# Design review of a nanobody against a cyanobacterial Q55878-like protein

The target was a Cyanophyceae protein similar to Q55878, or possibly one domain of it: MQTKPLESNTTNLIKLRSSQPESLKAMIQTDLNNRLRDLESGLQKTQARLKQFETQYQWSTEQFVDLFTNDQLQHSEDFDEWLGESWMLDKIQQKIAIIKEIEFVD

The starting binder was a 124-residue nanobody: QVQLVESGGGMVQPGGSLRLSCAASGFTSEVVFMSWVRRAPGKGPEWVSTIIGKDGSKSYADSVKGRFTISRDNAKNTLYLQMNSLKPEDTALYYCTAFVIYEEGLGFHVRRYWGQGTQVTVSS

Co-folded model of the target and the binder:
Amino acid sequence: MQTKPLESNTTNLIKLRSSQPESLKAMIQTDLNNRLRDLESGLQKTQARLKQFETQYQWSTEQFVDLFTNDQLQHSEDFDEWLGESWMLDKIQQKIAIIKEIEFVD
Amino acid sequence: QVQLVESGGGMVQPGGSLRLSCAASGFTSEVVFMSWVRRAPGKGPEWVSTIIGKDGSKSYADSVKGRFTISRDNAKNTLYLQMNSLKPEDTALYYCTAFVIYEEGLGFHVRRYWGQGTQVTVSS
């Protein structure tokens, strides 16, 4: 019987050991689903704030970030907030993607 | 605790130069950007310059373009402002500020931190 080595540079698996593995799996799945629900709620709020800026300034967020990073805008509190919301969107999406790609394997 | 500590201020003659430093510590989070803001006597705060944490993109107020240079040592969490060709109107208390994202509980949050400032005085 051959098992995969658990060397950090050759695998993307995590092994968990428990005397009650089905109970542990259920607890993890519940916690992941709860975290995903909260992240998706935060995503909707962040997207709404971004849309408010896009409507107010008539730029897409992508256009705004390009103008900002090329020093084509004078700073204001709105632009600080808009940049922060765009980073927030990216962080939320990354975390959601991590959770959604999880597979429980045998 | 998050701390921002400015240094490098002082007195200098018009046309002179100074380099401000801002040592940042206690961050367990991602920095969106850091900025310099100044407050002249009897005036409100004036934004001076910003550097974006992710790609190092820089921006400047029109009043300082070509004279001031913002930079950051990525390894040290230290922000710098090189000020050249100083003028009397540059006299102010210079603050370092940081806009960070941190994870708390199940969400992400933003917070702005401020230092206590370092005095720059430009006079004959």

The site was mostly helical. Target residues Leu83, Trp87, Met88 and Ile92 formed a hydrophobic surface bordered by Asp80, Asp90, Lys91 and Lys95. Another helical stretch supplied Arg35 and Asp38, while Phe68 and Thr69 led into a loop carrying Asp71 and His75. Numbering is sequential along each chain and follows no antibody scheme.

All structures and binding outcomes here are computational predictions, not measurements, and only experiments could confirm them. Each mutant was made from and compared with the template, the design computed to be best up to that point.

## The charged rim and the target loop

The first mutant changed Leu106 to Gly in CDR3, removing a side chain that rested against target Arg35 and Asp38. The modelled interaction stayed about as strong, and the starting design remained the template. Glycine only grazed those residues and Leu39, which suggested that the leucine's packing had been worth little.

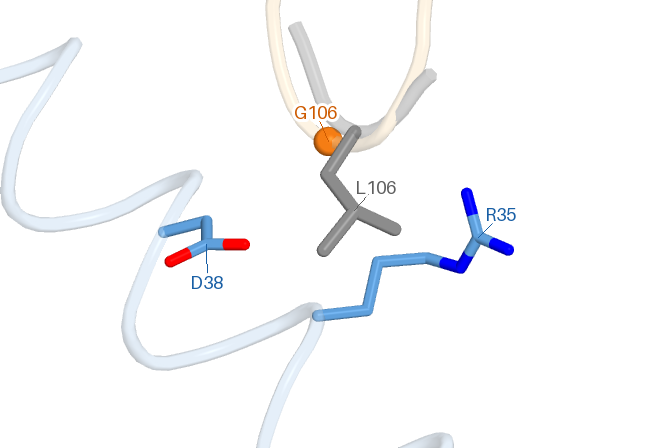
Binder Leu106 to Gly, with the old side chain in gray, the new residue in orange, and target Arg35 and Asp38 in blue. Dashes in these pictures mark polar contacts in a single prediction; only those that persist from model to model count as bonds in the text.

In CDR1, Glu30 to Asp shortened an acid that formed a salt bridge with target Lys91. The substitution was computed to be neutral and was not kept. Aspartate made the same bridge, so either length apparently sufficed.

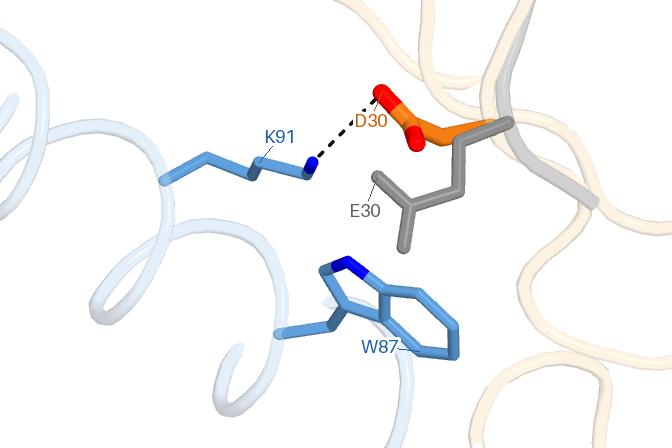
Binder Glu30 to Asp beside target Trp87 and Lys91.

Ser59 to His in CDR2 came with His109 to Asp in CDR3. The serine had touched target Asp71 and hydrogen-bonded to His75, while binder His109 had only brushed target Met88. Together the substitutions were expected to hurt, and both were dropped. The mutant could not be placed reliably on the target, so no contacts explained the loss and neither change could be singled out.

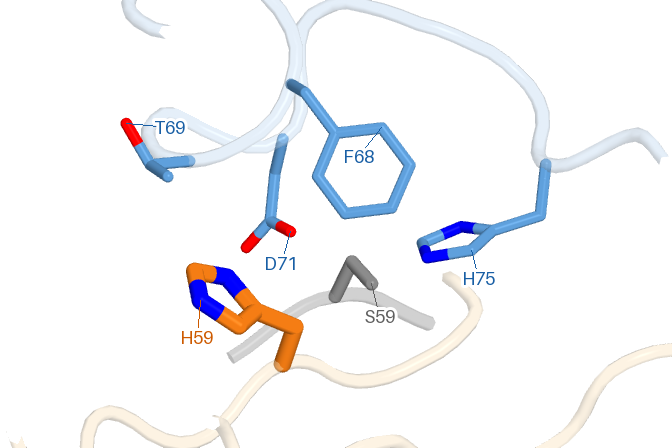
Binder Ser59 to His with target Phe68, Thr69, Asp71 and His75.

## The helical face and its flanks

Phe108 to Glu replaced a CDR3 ring that lay against target Met88, Lys91, Ile92 and Lys95. The modelled interaction became much weaker, and the template stood. No dependable bound structure emerged. Despite the nearby lysines, this spot probably needed a nonpolar partner, since a carboxylate pays heavily for shedding water beside methionine and isoleucine.

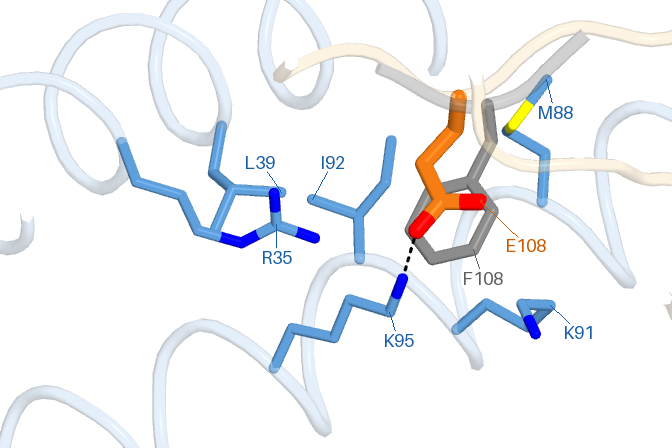
Binder Phe108 to Glu among target Arg35, Leu39, Met88, Lys91, Ile92 and Lys95.

Further along CDR3, Arg112 to Tyr altered the salt-bridge partner of target Asp80. This was computed to be unfavorable, so arginine stayed. Tyrosine still touched Asp80 and hydrogen-bonded to it, but a neutral hydroxyl seemingly could not replace the attraction between opposite charges.

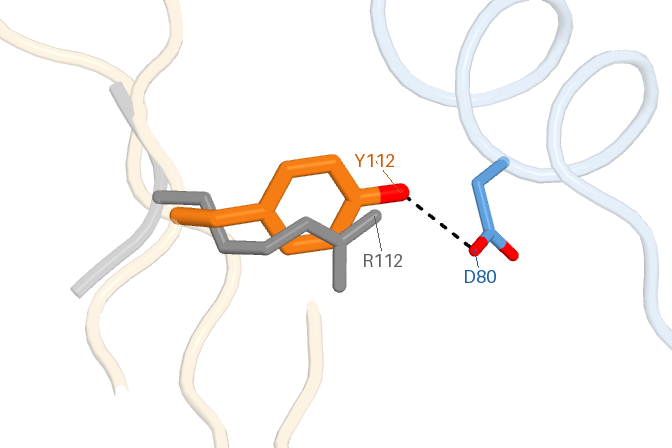
Binder Arg112 to Tyr next to target Asp80.

Ser59 to Val removed the binder hydroxyl at the position that contacted target Asp71 and hydrogen-bonded to His75. Predicted binding was essentially unchanged, and the template kept its serine. Valine lay against Asp71 without the His75 bond, implying that this bond was dispensable.

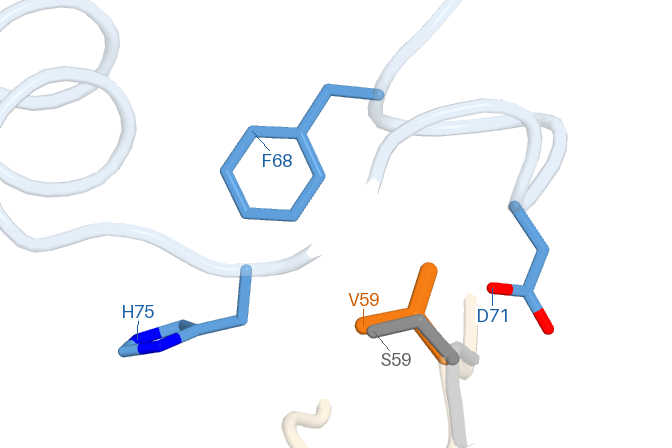
Binder Ser59 to Val near target Phe68, Asp71 and His75.

Gly105 to Tyr added a large ring where CDR3 had only skimmed target Arg35. It was expected neither to help nor to hurt and was not carried forward. The tyrosine hydrogen-bonded to target Asp31 and met Arg35 through both packing and a backbone hydrogen bond, while binder Phe108 gained contact with target Leu39. The added contacts did not explain the flat result, although the cost of desolvating polar groups may have offset them.

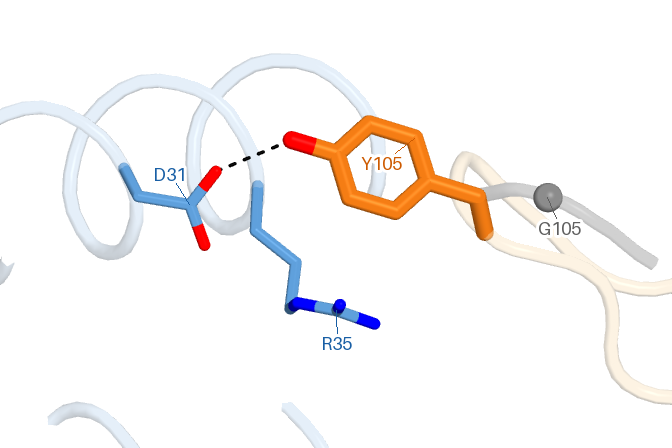
Binder Gly105 to Tyr with target Asp31 and Arg35.

Phe108 to Ile and His109 to Met were made together, changing the binder ring on target Met88, Lys91, Ile92 and Lys95 and its neighbor at the edge of Met88. The modelled interaction held steady, leaving the template as it was. Isoleucine reached the same residues as the ring, methionine remained marginal, and binder Glu103 gained packing against target Lys95. Hydrophobic character thus appeared to matter more than aromaticity at position 108, though isoleucine was not tested alone.

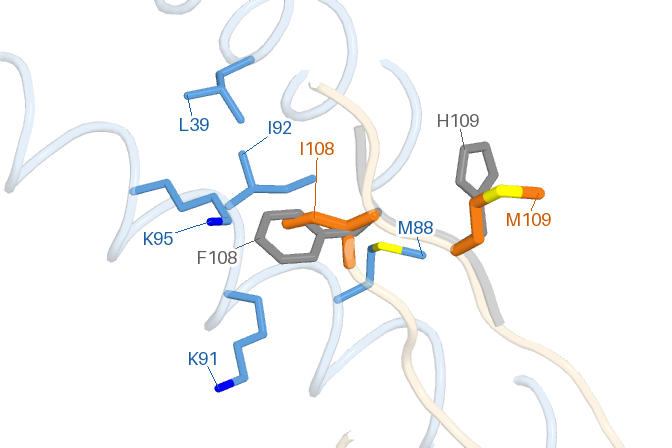
Binder Phe108 to Ile and His109 to Met with target Leu39, Met88, Lys91, Ile92 and Lys95.

## Around target Trp87, Met88 and Asp80

Val32 to Phe enlarged a CDR1 side chain seated against target Leu83 and Trp87. The change was computed to be strongly unfavorable and was discarded. Modelling gave no trustworthy arrangement of the complex, plausibly because a space that suited valine had no room for a phenyl ring.

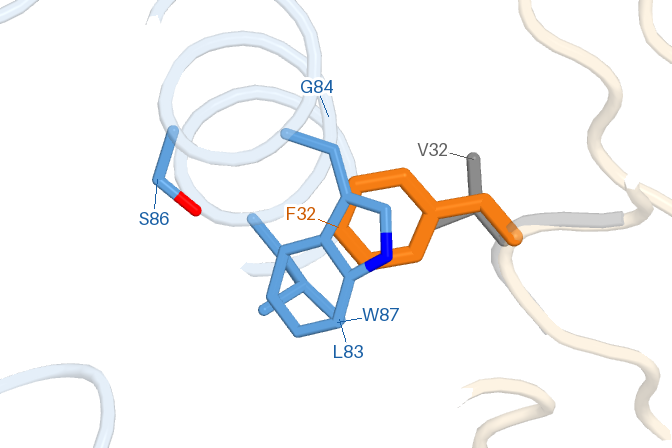
Binder Val32 to Phe, laid onto the template's pose, with target Leu83, Gly84, Ser86 and Trp87.

The next mutant combined Ser59 to Arg, at the contact with target Asp71 and His75, and Phe108 to Gln, at the contact with target Met88, Lys91, Ile92 and Lys95. Its modelled interaction was weaker, and neither substitution was retained. Arginine formed a salt bridge with Asp71, lay against target Phe68 and hydrogen-bonded to that residue's backbone, whereas glutamine kept only Met88 and Lys95. Binder Ile101 gained target Met88, and binder Ser57 lost target Thr69. Reduced hydrophobic packing at position 108 would fit the earlier mutants, but the arginine could also have contributed.

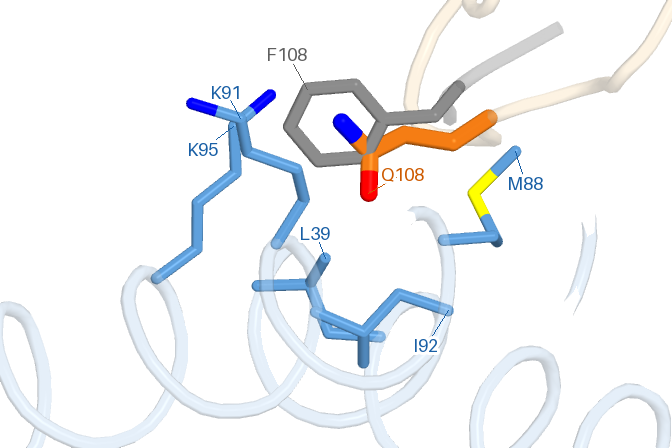
Binder Phe108 to Gln among target Leu39, Met88, Lys91, Ile92 and Lys95.

In CDR2, Lys54 to Leu took the charge from a residue that leaned on target Trp87 and paired with Asp90. This was expected to hurt, so lysine stayed. Leucine preserved the Trp87 contact and binder Ile101 picked up target Met88, which left the missing salt bridge as the likely cause.

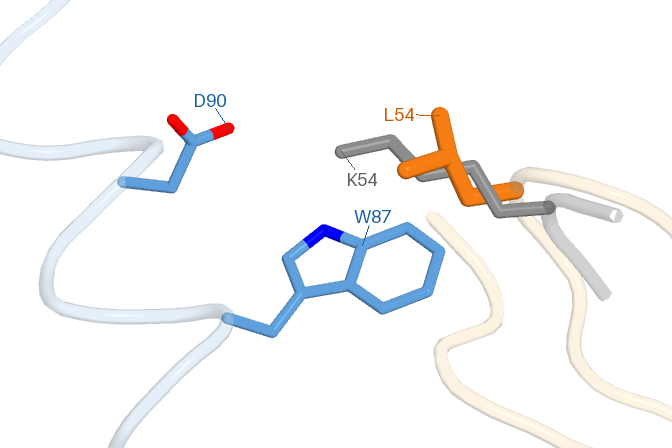
Binder Lys54 to Leu beside target Trp87 and Asp90.

Phe33 to Asn in CDR1 was paired with Phe99 to Leu in CDR3. The first ring had rested on target Asp80, and the second had scarcely reached Asp80 and Gly84. The pair was computed to be unfavorable and was set aside. Asparagine hydrogen-bonded to Asp80, leucine packed against it, and binder Ile101 again met target Met88. The new contacts may not have repaid the loss of aromatic bulk, but the two effects could not be separated.

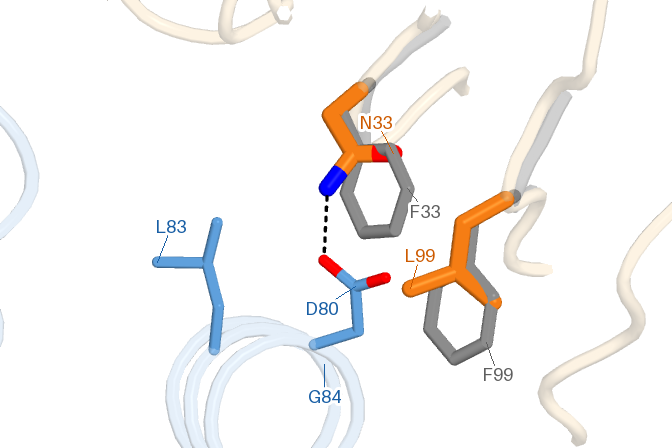
Binder Phe33 to Asn and Phe99 to Leu with target Asp80, Leu83 and Gly84.

Val110 to Asn put an amide at a CDR3 position in faint contact with target Met88. The modelled interaction grew stronger, and this mutant became the template. Both Asn110 and binder Ile101 now lay against Met88, perhaps reflecting a closer fit of the loop. The Ile101 contact alone was an insufficient explanation, as it had also appeared in unfavorable mutants.

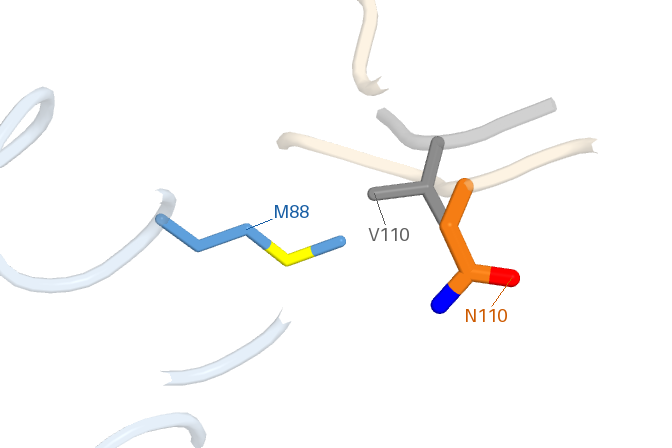
Binder Val110 to Asn next to target Met88.

On the template carrying Asn110, Gly53 to Glu added an acidic side chain where CDR2 lightly touched target Trp87. The substitution was computed to be favorable and joined the template. Glutamate was just as peripheral to Trp87, and binder Ile52 lost its contact with target Thr69, so the contacts did not account for the gain.

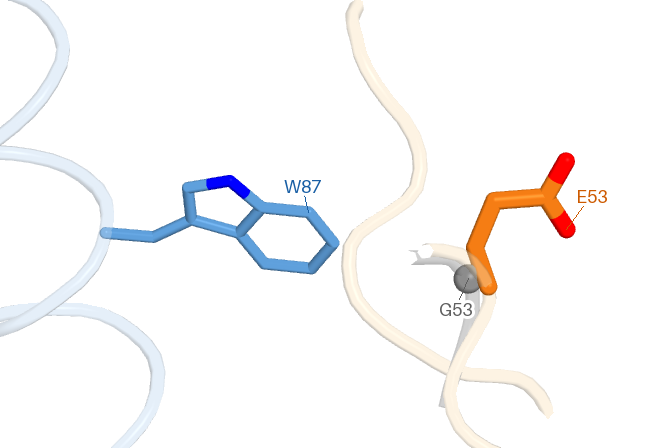
Binder Gly53 to Glu near target Trp87.

Phe33 to Tyr added a hydroxyl to the binder ring that, in this template, sat against target Asp80 and Leu83. It was expected to hurt severely, and phenylalanine was retained. The complex had no reliable predicted geometry. One possible reason was that the ring's tip lay in a snug space unable to accept an extra polar group.

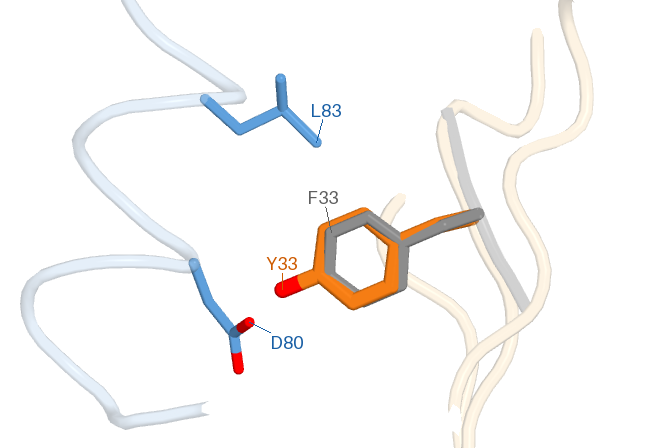
Binder Phe33 to Tyr with target Asp80 and Leu83.

Lys54 to Arg was combined with Leu106 to Gly. In the template carrying Glu53 and Asn110, the lysine touched target Trp87 without bridging to Asp90, and the leucine rested on target Asp38. The pair was expected to help, and both entered the template. Arginine kept the Trp87 contact and restored the Asp90 salt bridge, while glycine only skirted target Asp38, Leu39, Gly42 and Ile92. The bridge offered a plausible reason, consistent with Lys54 to Leu. However, arginine was never tested alone, and the neutral result for Gly106 came from a different template.

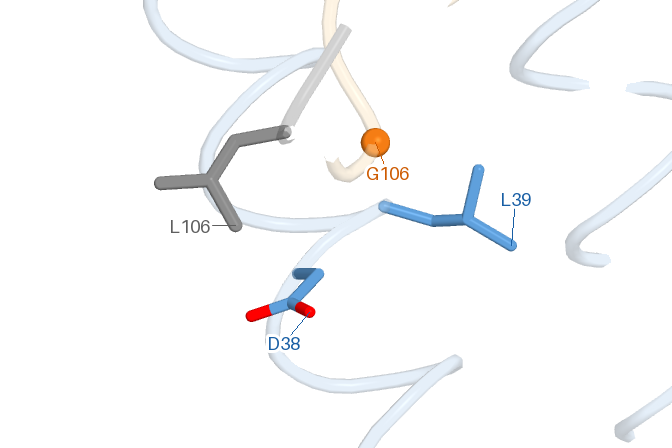
Binder Leu106 to Gly beside target Asp38 and Leu39.

## The whole interface

The best design carried Gly53 to Glu, Lys54 to Arg, Leu106 to Gly and Val110 to Asn. Its interface was predicted with confidence, and its modelled interaction was much stronger than that of the starting design.

Its sequence was: QVQLVESGGGMVQPGGSLRLSCAASGFTSEVVFMSWVRRAPGKGPEWVSTIIERDGSKSYADSVKGRFTISRDNAKNTLYLQMNSLKPEDTALYYCTAFVIYEEGGGFHNRRYWGQGTQVTVSS

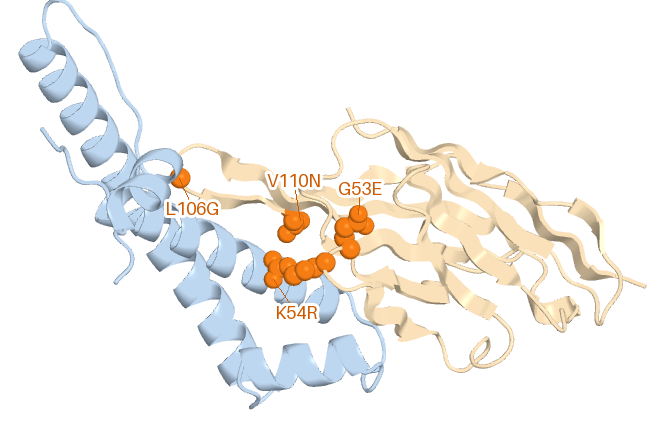
The final complex, with the target in pale blue, the binder in pale orange, and side chains that differ from the start as orange spheres.

The predictions favored a closely fitted hydrophobic center, with a small binder Val32 on target Leu83 and Trp87, and binder Phe33 on target Asp80 and Leu83. Binder position 108 needed a nonpolar side chain against target Met88 and Ile92, either phenylalanine or, alongside binder Met109, isoleucine. Binder Ile52 and Ile101 extended this packing but were never varied.

Around that center, the predictions favored complementary charges, with binder Arg54 facing target Asp90 and binder Arg112 facing target Glu77 and Asp80. Binder Glu103 also bridged to target Arg35 and Lys95, and framework Lys65 to target Asp71, though neither was tested. Binder Asn110 and Glu53 were each computed to be favorable for less certain reasons, while positions 30, 59, 105 and 106 each tolerated a single substitution.

The modelled results argued against a bulky ring at binder position 32, an added hydroxyl at 33, an acid or probably any strongly polar side chain at 108, and loss of the positive charge at 54 or 112.